# Changes to a nanobody against a Haladaptatus DUF7344 protein

Target, a DUF7344 domain-containing protein from Haladaptatus: MAQHQRPSLPLSEACQILSSHYRRQLLCYLQTKDADVANLDELVTHIHKKSKRETTPEQVRILLIHTHIPKLADYGVIEFDRRNKDIRYRDGTKLEDFLELLPAHTHST

Starting nanobody (VHH), numbered sequentially along the chain: QLQLVESGGGLVQAGGSMRLSCAASRNIKGYVVGWHRQAPGKQRELVAKIYRRRTVYADSVKGRFTISRDNTKNTVYLQMNSLKVEDTAVYYCAALNIFEIDAYWGQGTQVTVSS

Every structure and binding effect described here is computed rather than measured.

Trial 1. Ile101, in the binder's CDR3 loop, makes no steady contact with the target. What does Ile101Leu do?

Prediction: The change is predicted to be harmless but no help, and the starting design remains the parent sequence. Leucine only grazes target His105, so exchanging these similar side chains probably matters little.

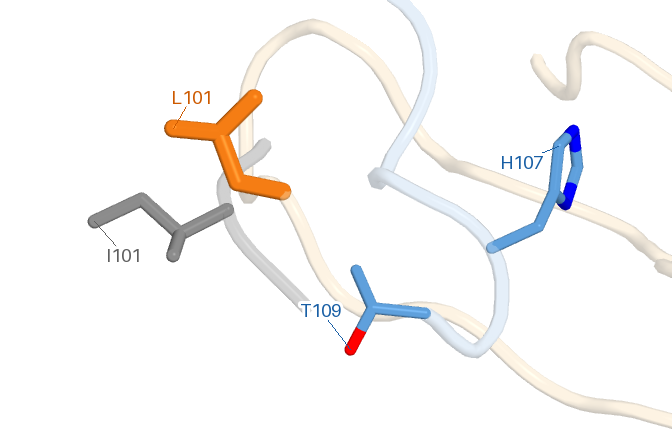
Ile101Leu near target His107 and Thr109, with the old side chain gray, the new one orange and target residues blue. Dashes in these pictures mark polar contacts in a single prediction; the text counts only contacts that most of the models share.

Trial 2. Arg52 in CDR2 forms salt bridges with target Asp36, Asp91 and Glu96, while Ile98 in CDR3 brushes target Gln31, Tyr89, Glu96 and Leu99. How does Arg52Gln + Ile98Asn fare?

Prediction: This variant is expected to be a weaker binder and is dropped. It has no reliably modelled placement on the target. Losing a positive charge among three acidic residues is a plausible cause, though Asn98 may contribute.

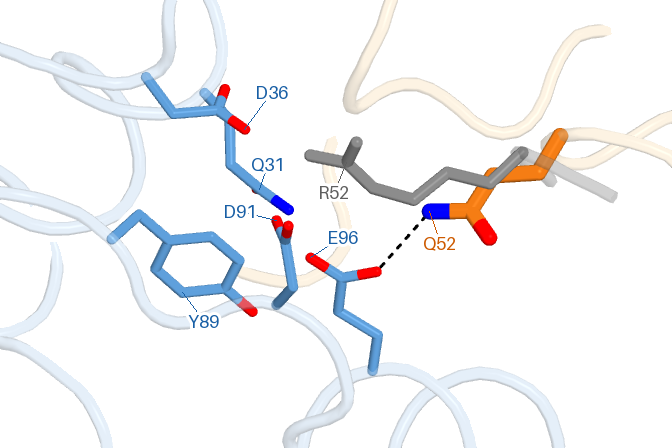
Arg52Gln with target Gln31, Asp36, Tyr89, Asp91 and Glu96.

Trial 3. Phe99 in CDR3 rests against target Leu18, Leu27, Gln31, Tyr89, Leu95 and Leu99. What follows from Phe99Arg?

Prediction: The change is expected to hurt, so phenylalanine stays. No dependable bound arrangement emerges, probably because a leucine-rich patch cannot compensate for burying a charge.

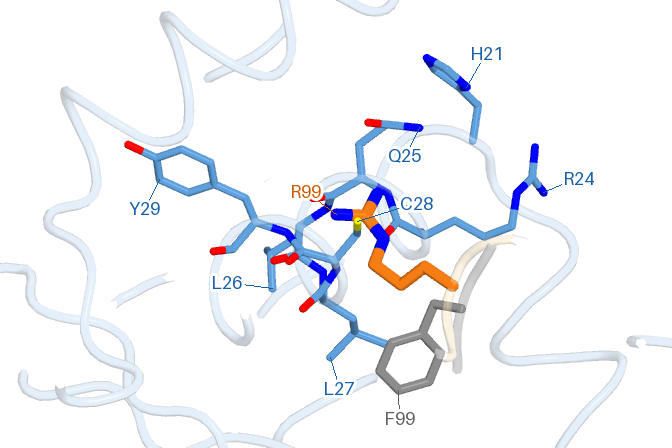
Phe99Arg, overlaid on the earlier design's pose, with target His21, Arg24, Leu27 and Cys28.

Trial 4. Val32 in CDR1 has no steady target contact, and binder Ile98 makes only its light ones. What comes of Val32Ile + Ile98Pro?

Prediction: The pair is expected to help, and this variant becomes the parent sequence. Both new residues pack against target Leu99, as does binder Tyr51. Isoleucine adds nonpolar reach and proline may stiffen CDR3, but their contributions cannot be separated.

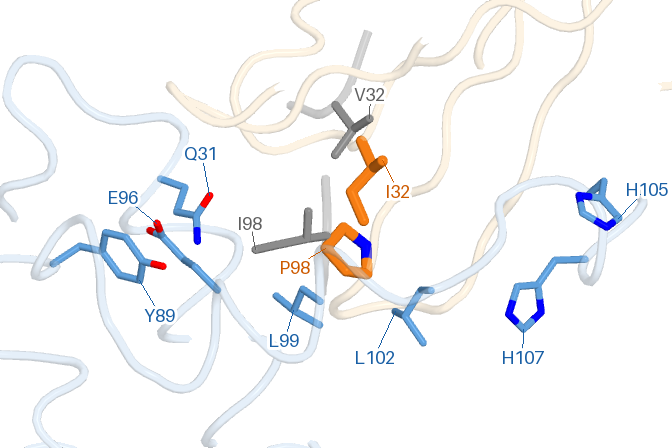
Val32Ile + Ile98Pro with target Gln31, Tyr89, Glu96, Leu99 and Leu102.

Trial 5. Binder Phe99 now contacts target Leu18, Arg24, Leu27, Cys28, Gln31, Leu95 and Leu99, while binder Ile101 still lacks a partner. What is the effect of Phe99Ile + Ile101Leu?

Prediction: A stronger binder is expected, and both changes carry forward. Ile99 keeps target Leu18, Arg24, Leu27 and Cys28, and binder Leu101 grazes target Leu102. The smaller footprint at position 99 does not explain the gain, though new packing elsewhere, such as binder Asn27 against target Thr32, may contribute.

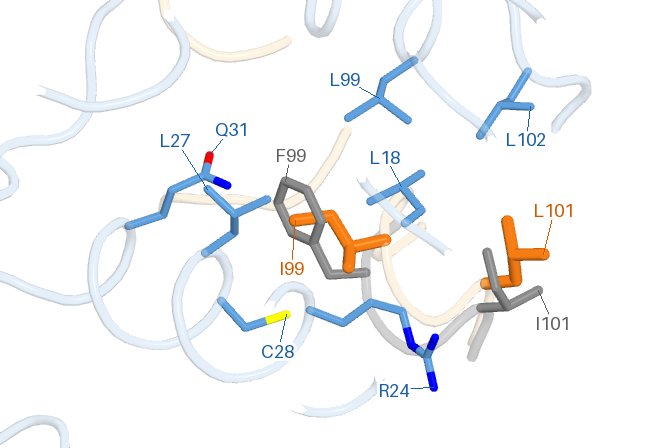
Phe99Ile + Ile101Leu with target Leu18, Arg24, Leu27, Cys28 and Leu102.

Trial 6. In CDR3, Pro98 lies against target Leu99 and Tyr104 has no steady target contact. How does Pro98Tyr + Tyr104Thr compare?

Prediction: By the model, this variant is far less likely to bind, and it is set aside. Tyr98 spreads over the target's leucine-rich patch and hydrogen-bonds to its Tyr89, while Thr104 finds no partner. The binder shifts, and its Asn27 loses target Thr32. Either change may disturb the loop's shape enough to outweigh the added contacts.

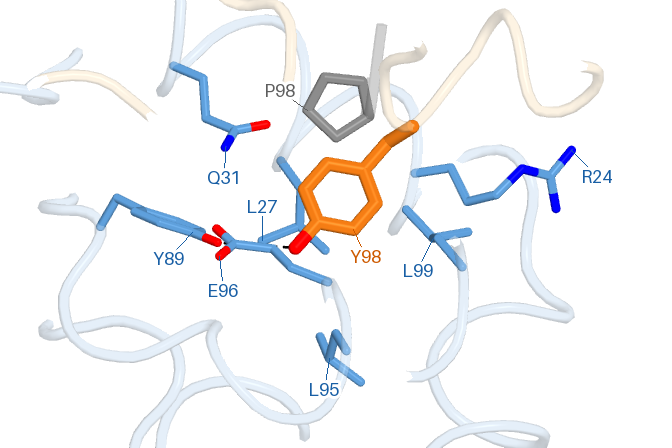
Pro98Tyr, with the old binder overlaid on the new pose, near target Arg24, Leu27, Gln31, Tyr89 and Leu99.

Trial 7. Binder Ile99 touches target Leu18, Arg24, Leu27 and Cys28. Its CDR3 neighbour Glu100 forms a salt bridge with target Arg24 and a hydrogen bond with target Gln25. What does Ile99Phe + Glu100Phe do?

Prediction: Together they are predicted to be helpful, and both enter the parent sequence. Phe99 again reaches target Gln31 and Leu99, and its backbone hydrogen-bonds to target Arg24. Phe100 covers target His21, Arg24, Gln25 and Cys28. Broad aromatic packing along this helix seems to outweigh the lost salt bridge.

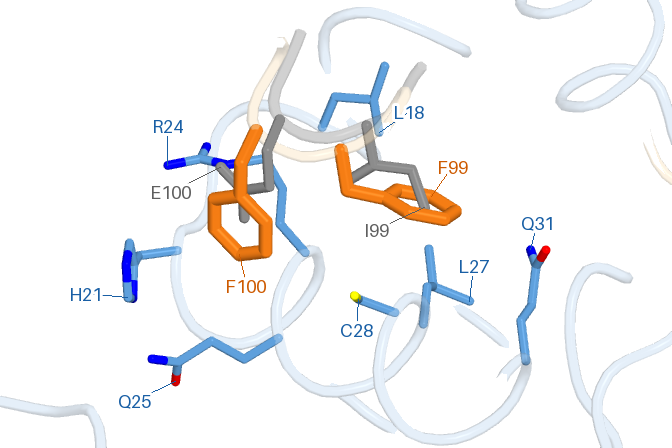
Ile99Phe + Glu100Phe with target Leu18, His21, Arg24, Gln25, Leu27, Cys28 and Gln31.

Trial 8. Binder Pro98 and Phe99 both touch target Leu99, and Phe99 also meets target Leu18, Arg24, Leu27, Cys28 and Gln31. What happens with Pro98Val + Phe99Leu?

Prediction: A much weaker binder is expected, so neither change is kept. Valine touches target Leu99 and Leu102, but the new leucine retains only target Leu27 and Cys28. Reduced packing and a looser loop could both be responsible.

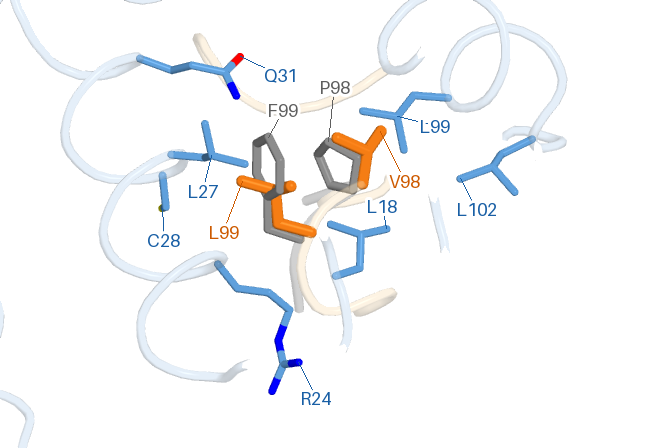
Pro98Val + Phe99Leu with target Leu18, Leu27, Cys28, Leu99 and Leu102.

Trial 9. In CDR3, Pro98 sits against target Leu99 and Ala103 against target Thr106. How does Pro98Ile + Ala103Glu fare?

Prediction: The pair is predicted to be very harmful and is discarded. Ile98 meets target Leu102 instead, Glu103 only skims target Ala104, Thr106 and His107, and binder Phe99 loses target Leu99. Proline may help position the loop, although each replacement so far comes with a second change.

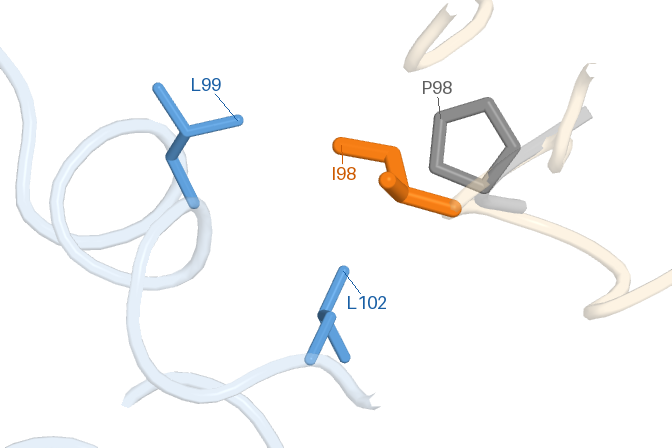
Pro98Ile with target Leu99 and Leu102.

Trial 10. Leu96 in CDR3 lightly touches target Leu102, Pro103 and Thr106. What is the effect of Leu96Pro?

Prediction: This is expected to hurt badly, and leucine stays. Proline makes no steady contact, and binder Ile32, His36 and Lys49 lose packing against target Leu102, His105 and Ala104, respectively. With its restricted backbone and no amide hydrogen, proline may distort the base of CDR3.

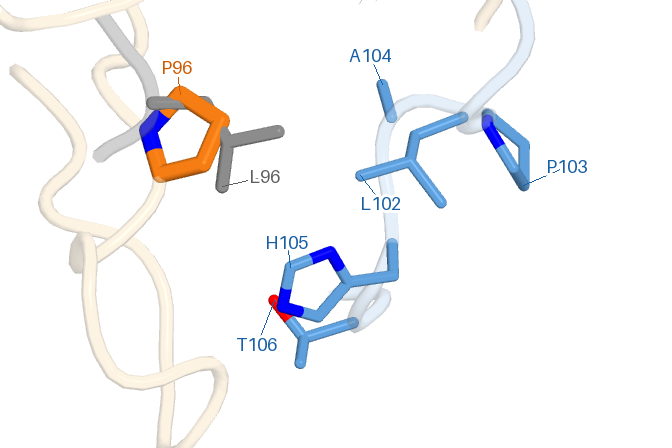
Leu96Pro with target Leu102 through Thr106.

Trial 11. Tyr51 in CDR2 hydrogen-bonds to target Gln31 and leans on target Leu99. What does Tyr51Lys do?

Prediction: The model makes this variant less likely to bind, and it is not kept. Lysine preserves both contacts and adds a salt bridge to target Glu96, but binder Arg52 and Arg54 lose theirs to that residue. The extra charge may simply compete for an occupied partner.

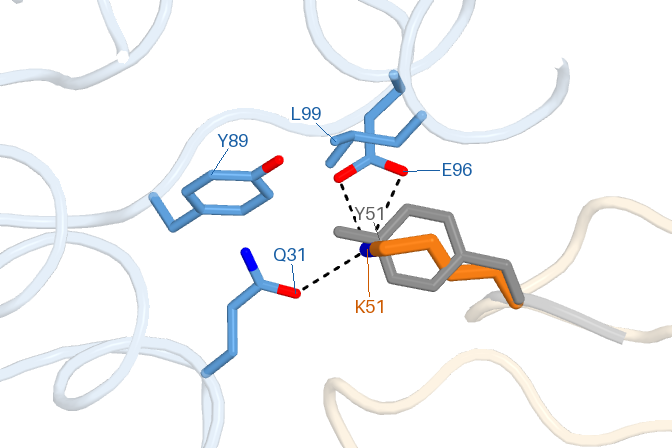
Tyr51Lys with target Gln31, Tyr89, Glu96 and Leu99.

Trial 12. Gly34 in CDR1 makes only glancing contact with target Ala104. What follows from Gly34Tyr?

Prediction: The variant is expected to be a stronger binder and becomes the parent sequence. Tyrosine packs against target Pro103 and Ala104 and hydrogen-bonds to the backbone of target Leu102 and Ala104. It probably fills space beside this target loop, more than offsetting contacts lost by binder His36 and Lys49.

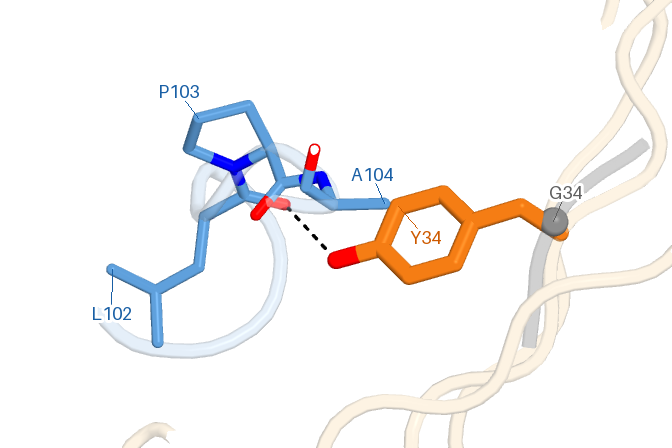
Gly34Tyr with target Leu102, Pro103 and Ala104.

Trial 13. In CDR2, Tyr51 contacts target Gln31, Glu96 and Leu99, and Arg54 forms salt bridges with target Glu96, Asp97 and Glu100. How does Tyr51Asn + Arg54Asn compare?

Prediction: The changes are expected to hurt greatly and are dropped. Asn51 scarcely reaches target Glu100, and Asn54 has no lasting contact. Short, neutral side chains apparently supply neither the reach nor the charge that suits this acidic helix.

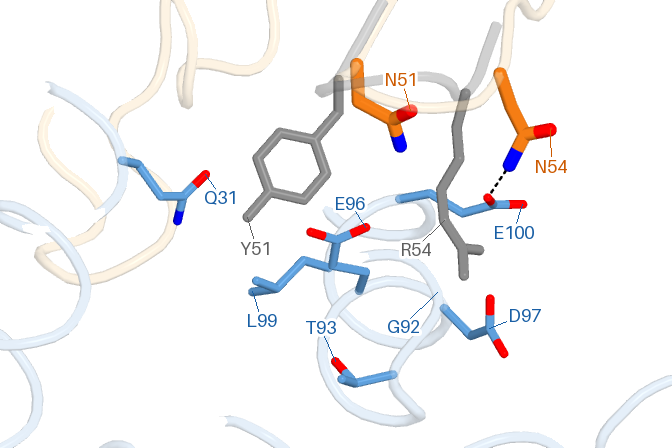
Tyr51Asn + Arg54Asn with target Gln31, Glu96, Asp97, Leu99 and Glu100.

Trial 14. Binder Tyr34 holds target Leu102 through Ala104, while binder Tyr51 meets target Gln31, Glu96 and Leu99. What comes of Tyr34Leu + Tyr51His?

Prediction: Binding is far less likely, by the model, so both tyrosines remain. Leu34 keeps only target Ala104, and His51 only target Leu99. The tyrosines' hydrogen bonds disappear along with some packing, a likely cause that cannot be assigned to one position.

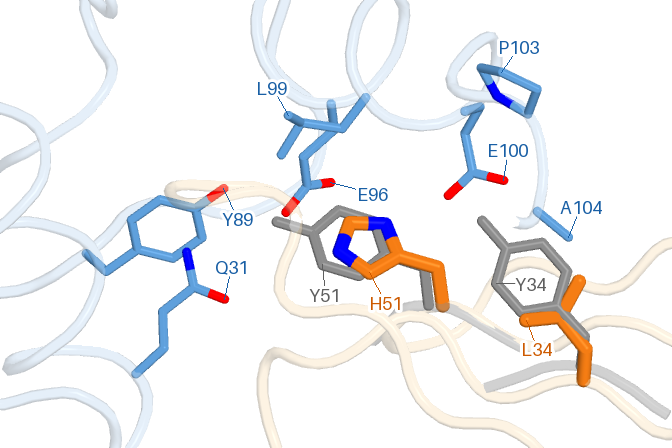
Tyr34Leu + Tyr51His with target Gln31, Glu96, Leu99, Pro103 and Ala104.

Trial 15. Binder Phe99 occupies the patch around target Leu18, Leu27 and Leu99, and binder Phe100 covers target Arg24, Gln25 and Cys28. What happens with Phe99Trp + Phe100Leu?

Prediction: A weaker binder is expected, and the parent sequence stands. Tryptophan adds target Tyr89 and Leu95, but leucine retains only target Cys28. Lost coverage of the helix may outweigh the gain, or the larger ring may fit less comfortably.

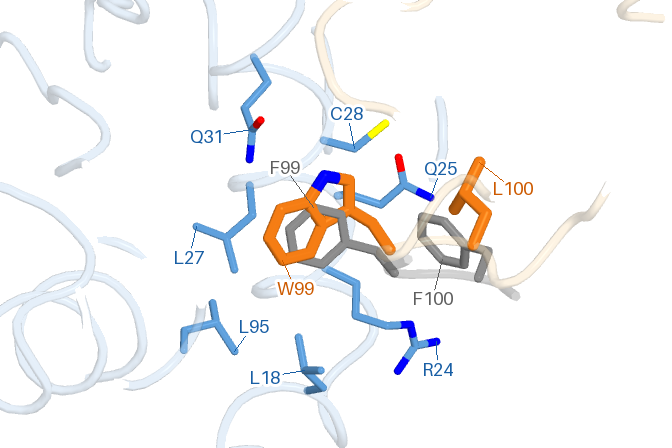
Phe99Trp + Phe100Leu with target Leu18, Arg24, Gln25, Leu27, Cys28 and Leu95.

Trial 16. Binder Tyr34 engages target Leu102 through Ala104, and Asp102 in CDR3 brushes target His107. What does Tyr34Gly + Asp102Glu do?

Prediction: The pair is predicted to be harmful and is not carried forward. Neither new residue makes steady contact, and Trp105 in the binder's framework loses target Ala104. Given trial 12, removing tyrosine is the likelier cause.

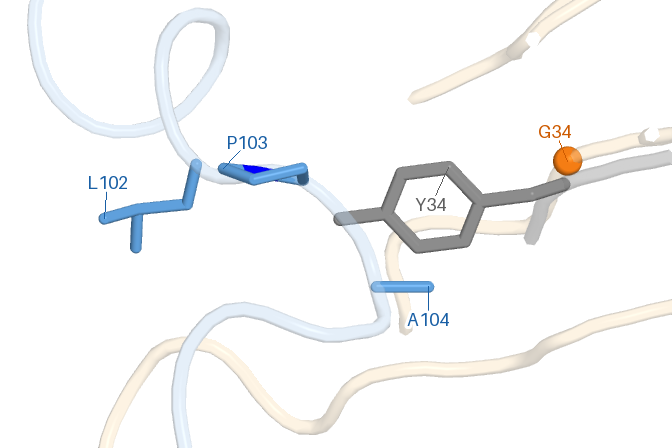
Tyr34Gly with target Leu102, Pro103 and Ala104.

Trial 17. Asn97 in CDR3 just reaches target Cys28. How does Asn97Ile fare?

Prediction: This variant is expected to be a much weaker binder, so asparagine stays. Isoleucine makes the same faint contact, and binder Leu101 gains packing against target Leu102, so the contacts do not explain the result. Asparagine may support the loop's own shape.

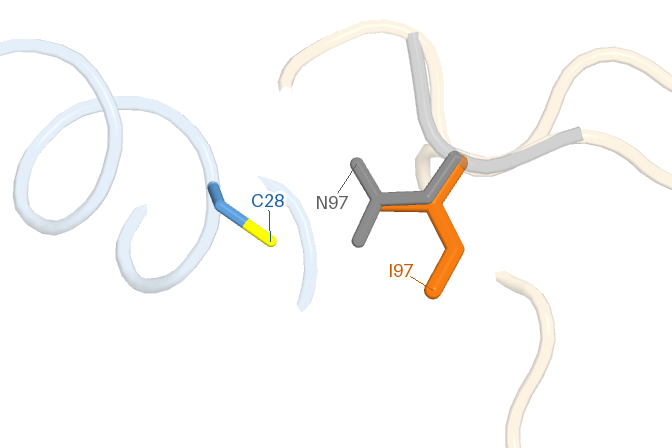
Asn97Ile with target Cys28.

The best design overall comes from trial 12 and carries Val32Ile + Gly34Tyr + Ile98Pro + Glu100Phe + Ile101Leu. It is expected to be a much stronger binder than the starting nanobody, and its interface is modelled with confidence.

Final sequence: QLQLVESGGGLVQAGGSMRLSCAASRNIKGYIVYWHRQAPGKQRELVAKIYRRRTVYADSVKGRFTISRDNTKNTVYLQMNSLKVEDTAVYYCAALNPFFLDAYWGQGTQVTVSS

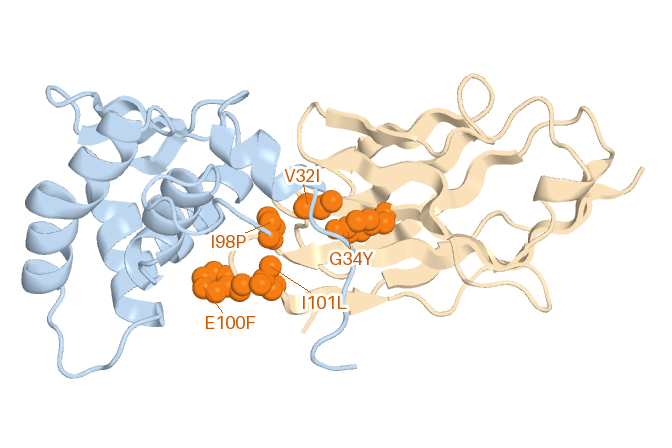
The final complex, with the target pale blue, the binder pale orange and side chains that differ from the start as orange spheres.

Against this target, the predictions favor a nonpolar CDR3 tip: Pro98 against target Leu99, Phe99 among the target's leucines, and Phe100 along target Arg24, Gln25 and Cys28. Isoleucine also serves at binder position 99 in one combination. In CDR2 they favor long, positive Arg52 and Arg54 facing target Asp36, Asp91, Glu96, Asp97 and Glu100. They also favor tyrosines that both pack and hydrogen-bond, binder Tyr51 beside target Gln31 and binder Tyr34 along target Leu102 through Ala104.

On the binder, single changes argue against arginine at 99, lysine at 51, proline at 96 and isoleucine at 97. Paired changes suggest, less directly, avoiding the loss of Pro98, the CDR2 arginines or the aromatic side chains Tyr34, Tyr51 and Phe100.